Substitutions in a nanobody modelled against a Listeria phage head closure protein

The starting design is a 120-residue nanobody that meets its target, a phage head closure protein from Listeria, with its three CDR loops and part of its framework. Every structure and outcome described here is computed, and none has been measured. Residues are numbered sequentially along each chain, without an antibody numbering scheme.

Target sequence: MNWNDEVTLVSEKLVTDEIGNQIPQSTEIKILCEKKNVTRQEFYEASTSGFKPSLVLNIHGYEYGNQTKLIFENKRYVIIRTYSIDSERLELTCERDLGER

Starting nanobody: QVQLQESGGGLVQAGGSLRLSCAASGSSSPVSYYDWDRQAPGKQRELVATIDDDGETQYADSVKGRFTISRDNAKNTVYLQMNSLKPEDTAVYYCNAYVDGRDGTYTEYWGQGTQVTVSS

Structure prediction before any mutation:
Amino acid sequence: MNWNDEVTLVSEKLVTDEIGNQIPQSTEIKILCEKKNVTRQEFYEASTSGFKPSLVLNIHGYEYGNQTKLIFENKRYVIIRTYSIDSERLELTCERDLGER
Amino acid sequence: QVQLQESGGGLVQAGGSLRLSCAASGSSSPVSYYDWDRQAPGKQRELVATIDDDGETQYADSVKGRFTISRDNAKNTVYLQMNSLKPEDTAVYYCNAYVDGRDGTYTEYWGQGTQVTVSS
């Protein structure tokens, strides 16, 4: 395993401002990861659900806090699936995020 | 080994149009989908448009109605038609292709980018 890459896990939530508008607020945590290619199986499984997977990352499972988005290599992604490989490793399957503000 | 080459960038006045092309060479497999990204100085890289092998497209809100992505599979080429250009569209534009790697995975390839500059 090669844990030499870095990923930023992003949590977004809506907070209410002083006049009642909901605005997004994000928090970021940087962790180590291993980049994997999207497997043919993962591609087909995600595509039948309407997703376009383009990134797979392995991370240490204890570092994951149920974030829904991440930044990797200066690109934003949505986490569309998580899978526990074993007691230590968590696999994140991601698609590109079009919702950038 | 797949290589992507963008072309069609340049300087254009606001309100003008440009057509970007990105030719994929060296692939023995069809491209599954293409993306166009852009990055302006001091900004995060953003996804602009995507097109899959069925011809389905998606666009960032900032370009909807002005930009059109298309592909010509016989030429392994993706295009970005950019109309009604604004100074805010000034960026380096990158193409991306996802190709079946025959090792049971898909491999991502990027071009080196082409500059688009929109003057007011």

The nanobody's CDR3 runs along the target loop from Asn37 to Thr39 and reaches the helix carrying Arg40 and Phe43. CDR1 also touches Phe43, while CDR2 meets target Lys52 and Leu98. Nanobody Asp37, Asp100 and Glu108 form salt bridges with target Arg96, Arg40 and Lys35, respectively. All substitutions are in the nanobody, and each trial is compared with the parent sequence, the best design up to that point.

The first trial combines Tyr98→Glu and Tyr106→Trp in CDR3. Tyr98 rests against target Ser54, while Tyr106 contacts Arg40 and Phe43 and forms a backbone hydrogen bond with Val38. The pair is predicted to be severely damaging. No reliable binding mode emerges, so the added charge and the larger ring are both possible causes.

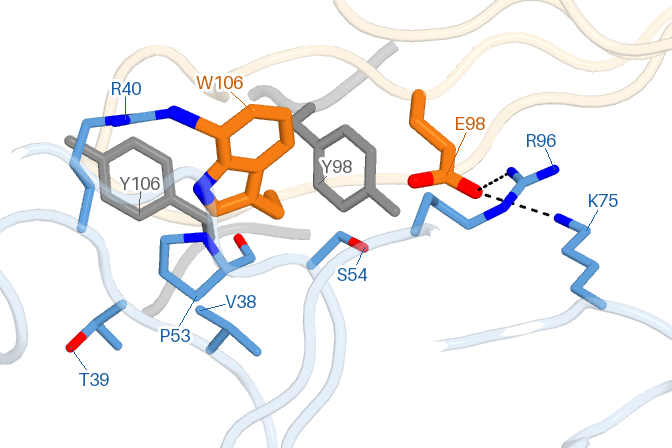
Tyr98→Glu and Tyr106→Trp near target Val38, Arg40 and Ser54, with old side chains in gray, new ones in orange and target residues in blue. Each close-up shows one of several predicted models, with close polar atoms joined by dashes; the text counts only contacts that most of the models share.

Tyr33→Ser in CDR1 is tried with Gly104→Ala in CDR3. Tyr33 lies against target Phe43 and hydrogen-bonds to the Pro53 backbone, and Gly104 pairs with the backbone of Arg40. This combination is predicted to be damaging, and the nanobody cannot be placed with confidence. Serine may be too short to reach Phe43, although the alanine could also contribute.

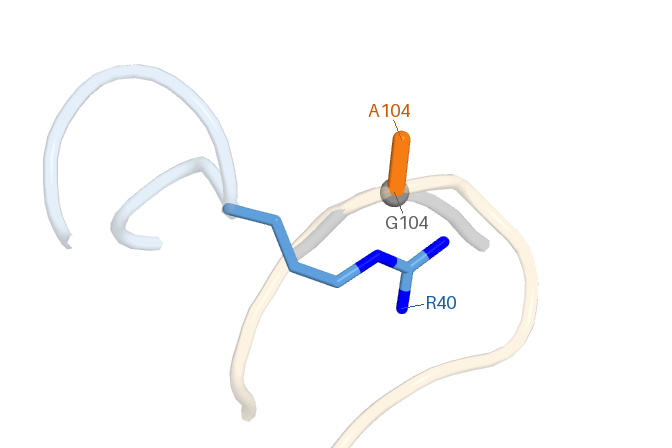
Gly104→Ala beside target Arg40.

Tyr106→Arg alone replaces the ring that contacts target Arg40 and Phe43. The substitution is predicted to be highly damaging, leaving the complex without a dependable model. A positive side chain is probably ill suited to a site between another arginine and a nonpolar ring.

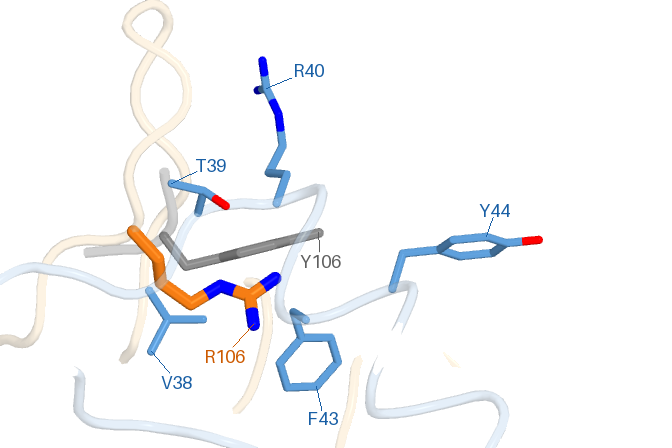
Tyr106→Arg with target Val38, Arg40, Phe43 and Tyr44.

The next trial pairs Thr50→Lys, at a CDR2 position with no consistent target contact, with Tyr98→Asp, at the residue touching target Ser54. Together they are predicted to be strongly damaging, and the binding mode is uncertain. Both acidic replacements at 98 have now fared poorly, which suggests a preference for an uncharged residue, though neither is tested alone.

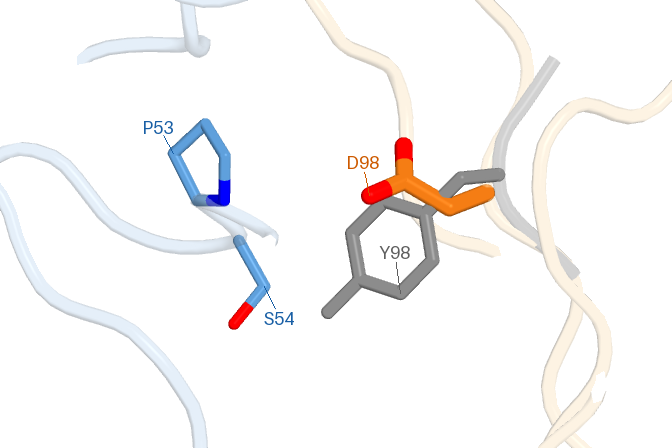
Tyr98→Asp near target Pro53 and Ser54, with the variant superimposed on the parent's pose.

Thr105→Glu changes a CDR3 residue that hydrogen-bonds to target Asn37 and touches Asn37, Val38 and Thr39. It is predicted to be tolerated, with no clear gain, and the parent stays. Glutamate keeps the hydrogen bond and loses only the Val38 contact, suggesting that this polar loop leaves room for different side chains.

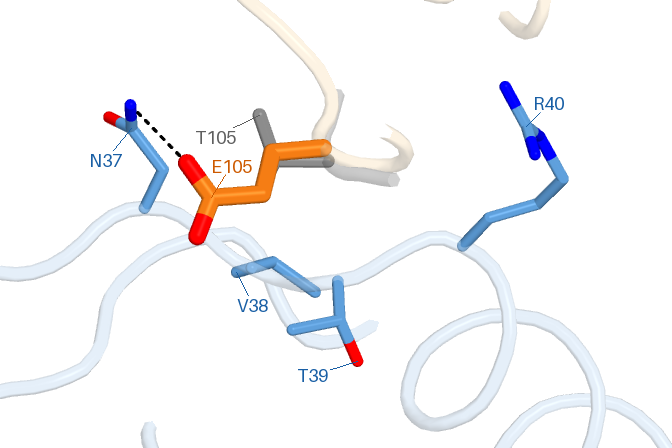
Thr105→Glu alongside target Asn37, Val38 and Thr39.

Gly104→Thr and Tyr106→Ala alter the two residues whose backbones bond to target Arg40 and Val38. The result is predicted to be severely damaging, with no trustworthy pose. Alanine would leave little to cover Phe43, and a branched threonine might strain the loop, but these effects cannot be separated.

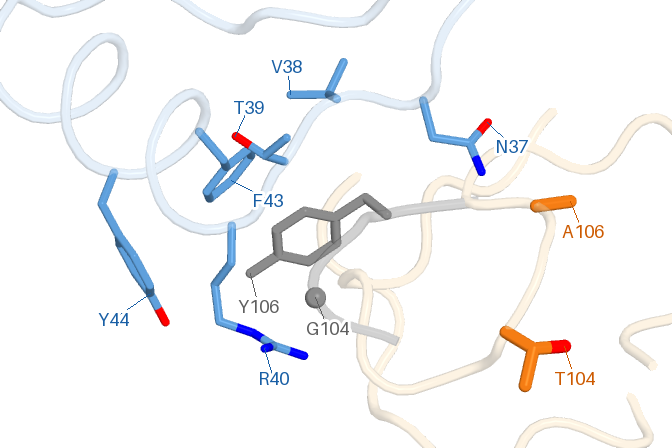
Gly104→Thr and Tyr106→Ala near target Val38, Arg40 and Phe43, with the variant superimposed on the parent's pose.

Thr105→Tyr and Tyr106→Met change the neighbours that face target Asn37 to Thr39 and the Arg40–Phe43 patch, respectively. The pair is predicted to be advantageous and enters the parent sequence. Tyr105 touches Asn37 and Thr39 without the hydrogen bond, while Met106 keeps its predecessor's contacts. Nanobody Tyr98 now reaches Phe43 and takes over the Pro53 backbone bond from Tyr33, and Asp100 packs against Arg40. A flexible methionine may let CDR3 settle around the helix, although the gain belongs to the pair.

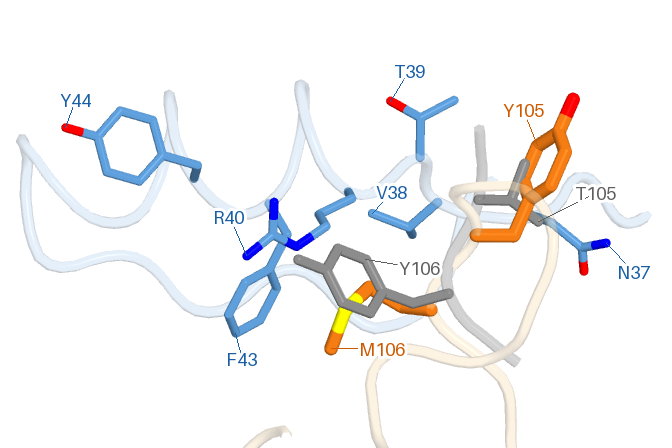
Thr105→Tyr and Tyr106→Met against target Asn37, Thr39, Arg40 and Phe43.

Thr50→Asp is combined with Met106→Leu. Thr50 still has no regular partner, and Met106 lies against target Arg40 and Phe43. This variant is predicted to be highly damaging. Leu106 retains those contacts and Asp50 forms a salt bridge with target Lys52, but nanobody Asp52 loses its own bridge to that lysine, and Tyr98 loses Phe43 and Pro53. Competition for the lysine or a poorer fit of branched leucine may be responsible, despite a few new contacts elsewhere.

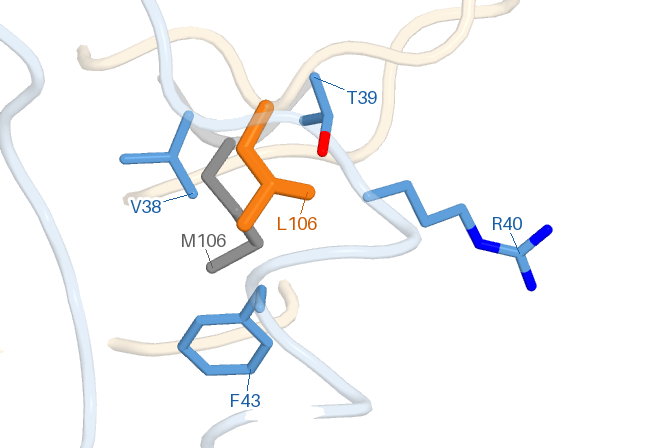
Met106→Leu with target Val38, Arg40 and Phe43.

Ser32→Gly in CDR1 and Tyr98→Met both affect residues touching target Phe43, and Tyr98 also contacts Ser54 and the Pro53 backbone. These substitutions are predicted to be advantageous, and both are carried forward. Gly32 only grazes Phe43, while Met98 keeps Phe43 and Ser54 without the hydrogen bond. Nanobody Thr50 and Asp100 gain hydrogen bonds to target Lys52 and Tyr44, respectively, and Asp52 loses its salt bridge. A pliable nonpolar chain may suit the Phe43 ring, but the glycine could share the credit.

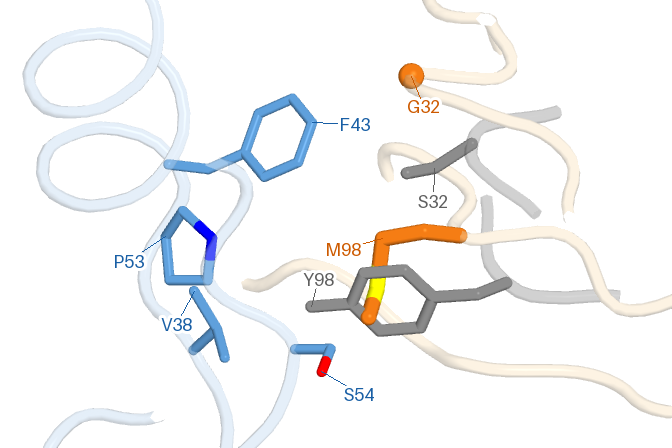
Ser32→Gly and Tyr98→Met around target Phe43, Pro53 and Ser54.

In CDR2, Asp52→Tyr replaces a residue lying against target Lys52, and Tyr59→Ile replaces one that brushes Leu98. The prediction is that the pair is damaging. Both contacts persist and the framework gains bonds to target Arg96 and Asn74, but Thr50 loses its hydrogen bond to Lys52. Removing a negative charge beside the lysine is a plausible, unisolated cause.

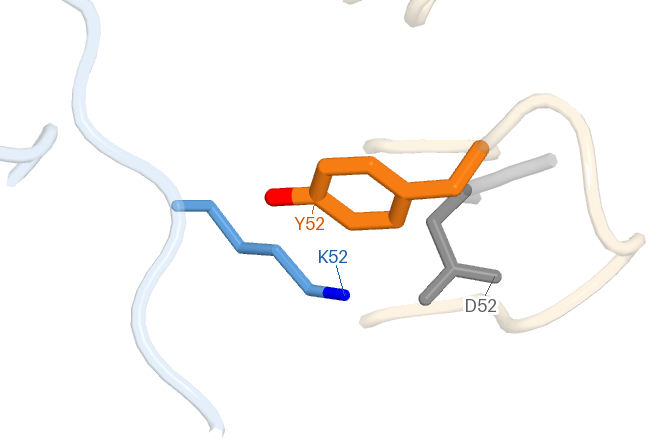
Asp52→Tyr in the nanobody beside target Lys52.

Gln58→Glu adds a charge to the CDR2 residue resting on target Leu98. It is predicted to be tolerated but brings no advantage, so it is not kept. The similarly shaped glutamate preserves that contact, which may explain the indifference, although the Thr50 hydrogen bond to Lys52 disappears.

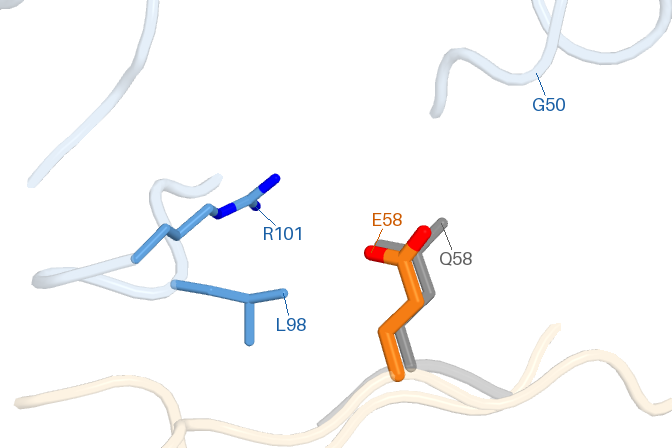
Gln58→Glu near target Leu98 and Arg101.

Tyr33→Arg replaces a ring that now touches target Phe43 and Lys52. On its own, this substitution is predicted to be advantageous, and it joins the parent sequence. Arg33 keeps both contacts and hydrogen-bonds to the Pro53 backbone. Nanobody Asp52 and Glu56 form salt bridges with Lys52, and Gln58 packs against it, while the Thr50 and Asp100 hydrogen bonds are lost. Arginine probably suits the site because its long chain can lie against Phe43 while its tip reaches a backbone carbonyl.

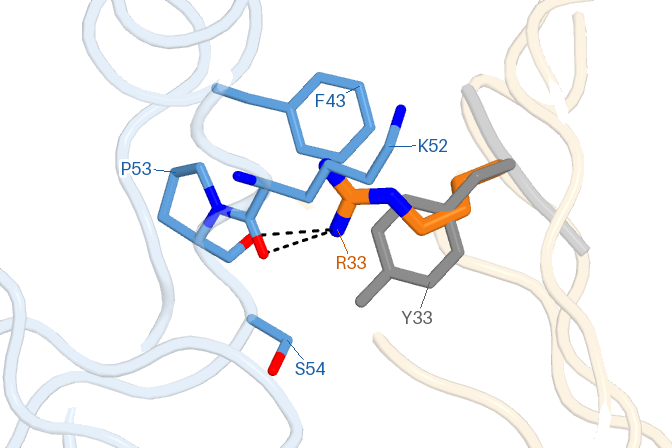
Tyr33→Arg among target Phe43, Lys52, Pro53 and Ser54.

Arg33→Tyr is next paired with Met106→Pro. Arg33 engages target Phe43, Lys52 and Pro53, while Met106 bonds to the Val38 backbone and touches Arg40, Phe43 and Tyr44. The combination is predicted to be severely damaging, with no convincing pose. Earlier designs dock with Tyr33, so proline is the likelier main cause: it lacks an amide hydrogen for backbone pairing and restricts the loop.

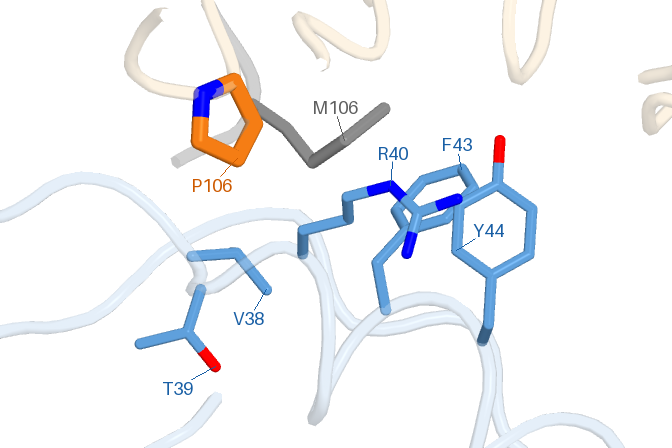
Met106→Pro near target Val38, Arg40, Phe43 and Tyr44, with the variant superimposed on the parent's pose.

Another trial joins Arg33→Tyr to Gly104→Asp, changing the residues bonded to the backbones of target Pro53 and Arg40. This pair is predicted to be damaging. Asp104 preserves the Arg40 bond and Asp100 gains contact with Tyr44, but Tyr33 makes no bond to Pro53, and Glu56 and Gln58 let go of Lys52. Undoing the earlier gain at 33 could account for the decline.

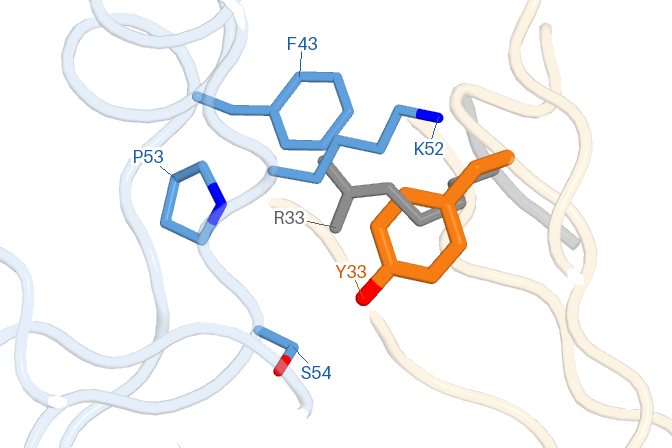
Arg33→Tyr with target Phe43, Lys52 and Pro53.

Gly104→Asp is then combined with Tyr105→Thr, at the residues that meet the target's Arg40 backbone and its Asn37 and Thr39. The substitutions are predicted to be tolerated, and the parent is retained. The backbone bond survives, Thr105 hydrogen-bonds to Asn37, and framework Arg45 loses contact with target Asn74. Glycine therefore appears dispensable at 104, and the earlier gain from changing 105 and 106 may owe more to methionine.

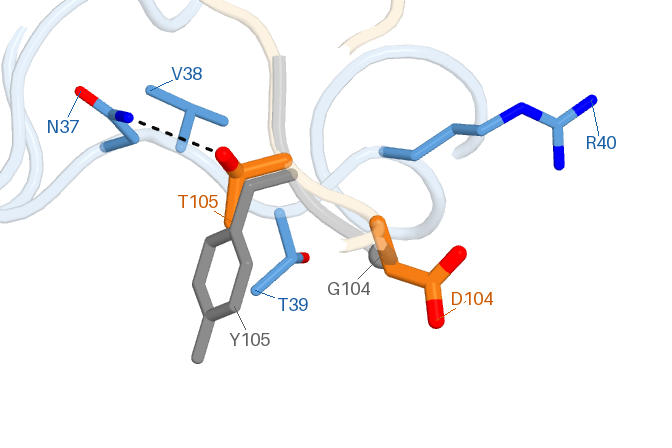
Gly104→Asp and Tyr105→Thr along target Asn37, Thr39 and Arg40.

Arg33→Glu reverses the charge facing target Phe43, Lys52 and Pro53, and accompanies Thr57→Ala at a CDR2 position without a lasting target contact. In the prediction, this variant is damaging. Glu33 touches only Lys52, and Glu56 and Gln58 again lose that lysine. Since Ala57 stays clear of the target, the likelier cause is glutamate, which neither reaches Phe43 nor can donate a hydrogen bond to Pro53.

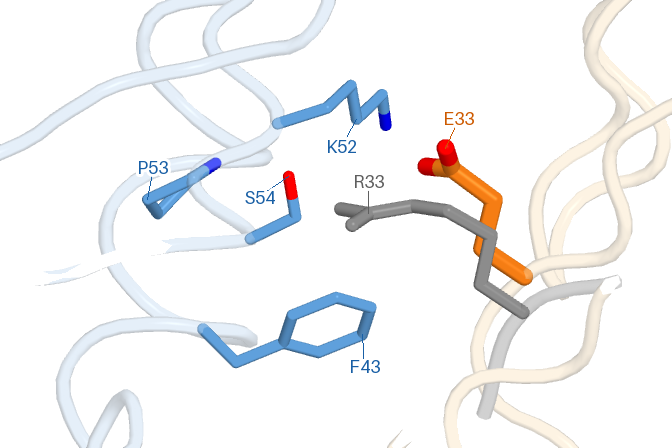
Arg33→Glu near target Phe43, Lys52 and Pro53.

Asp53→Gly and Glu56→Thr remove two CDR2 acids, one skimming target Tyr44 and the other salt-bridged to Lys52. They are predicted to be tolerated, without improvement, and are not adopted. Gly53 has no stable contact, Thr56 scarcely reaches Lys52, and nanobody Arg33 lies close to that lysine's like charge. The Glu56 bridge seems dispensable, perhaps because Asp52 still supplies a counter-charge.

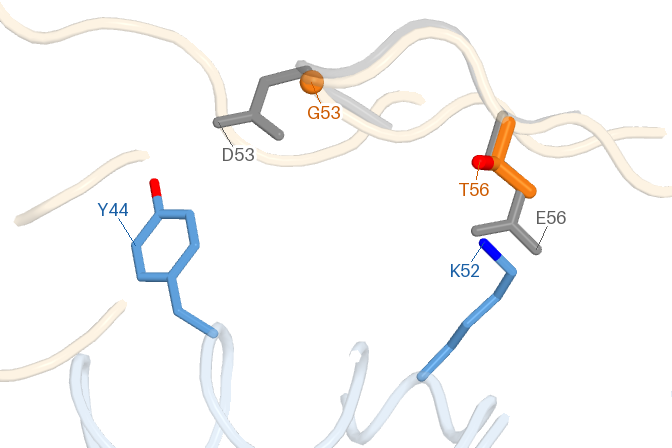
Asp53→Gly and Glu56→Thr near target Tyr44 and Lys52.

The best design overall carries Ser32→Gly, Tyr33→Arg, Tyr98→Met, Thr105→Tyr and Tyr106→Met. It is predicted to be far better than the starting nanobody, and its interface is modelled with confidence.

Final nanobody: QVQLQESGGGLVQAGGSLRLSCAASGSSSPVGRYDWDRQAPGKQRELVATIDDDGETQYADSVKGRFTISRDNAKNTVYLQMNSLKPEDTAVYYCNAMVDGRDGYMTEYWGQGTQVTVSS

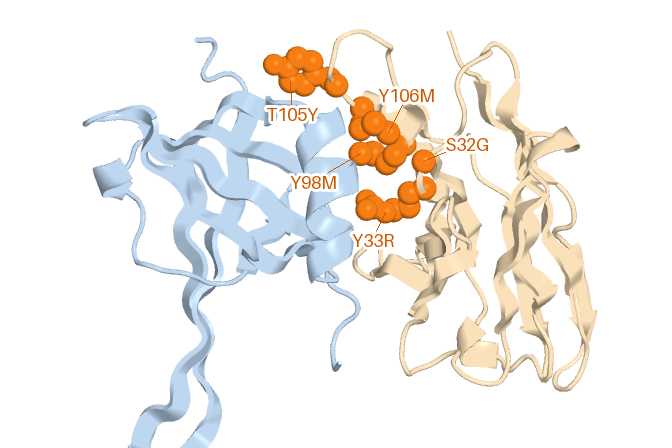
The final complex, with the target in pale blue, the nanobody in pale orange and side chains that differ from the start as orange spheres.

The predictions favor a binder that surrounds target Phe43 with long, flexible side chains: methionine at nanobody positions 98 and 106, and arginine at 33, which also reaches the Pro53 backbone. They favor keeping the CDR3 backbone paired with target Val38 and Arg40, while position 105 accepts varied side chains and 104 can accept aspartate. Nanobody acids at 37, 52 and 100 meet target Arg96, Lys52 and Arg40, and framework Arg45, Leu47 and Trp110 cover Asn74, Lys75, Arg96 and Leu98, although none of these nanobody positions is tested alone.

The clearest feature to avoid is arginine at 106. With less certainty, because each comes with another substitution, the predictions also disfavor tryptophan, alanine, leucine or proline at 106, acids at 98, serine or glutamate at 33, a charge at 50 and tyrosine at 52. Extra charge pairs bring no evident reward, and the favored designs combine close packing around Phe43 with intact backbone hydrogen bonds.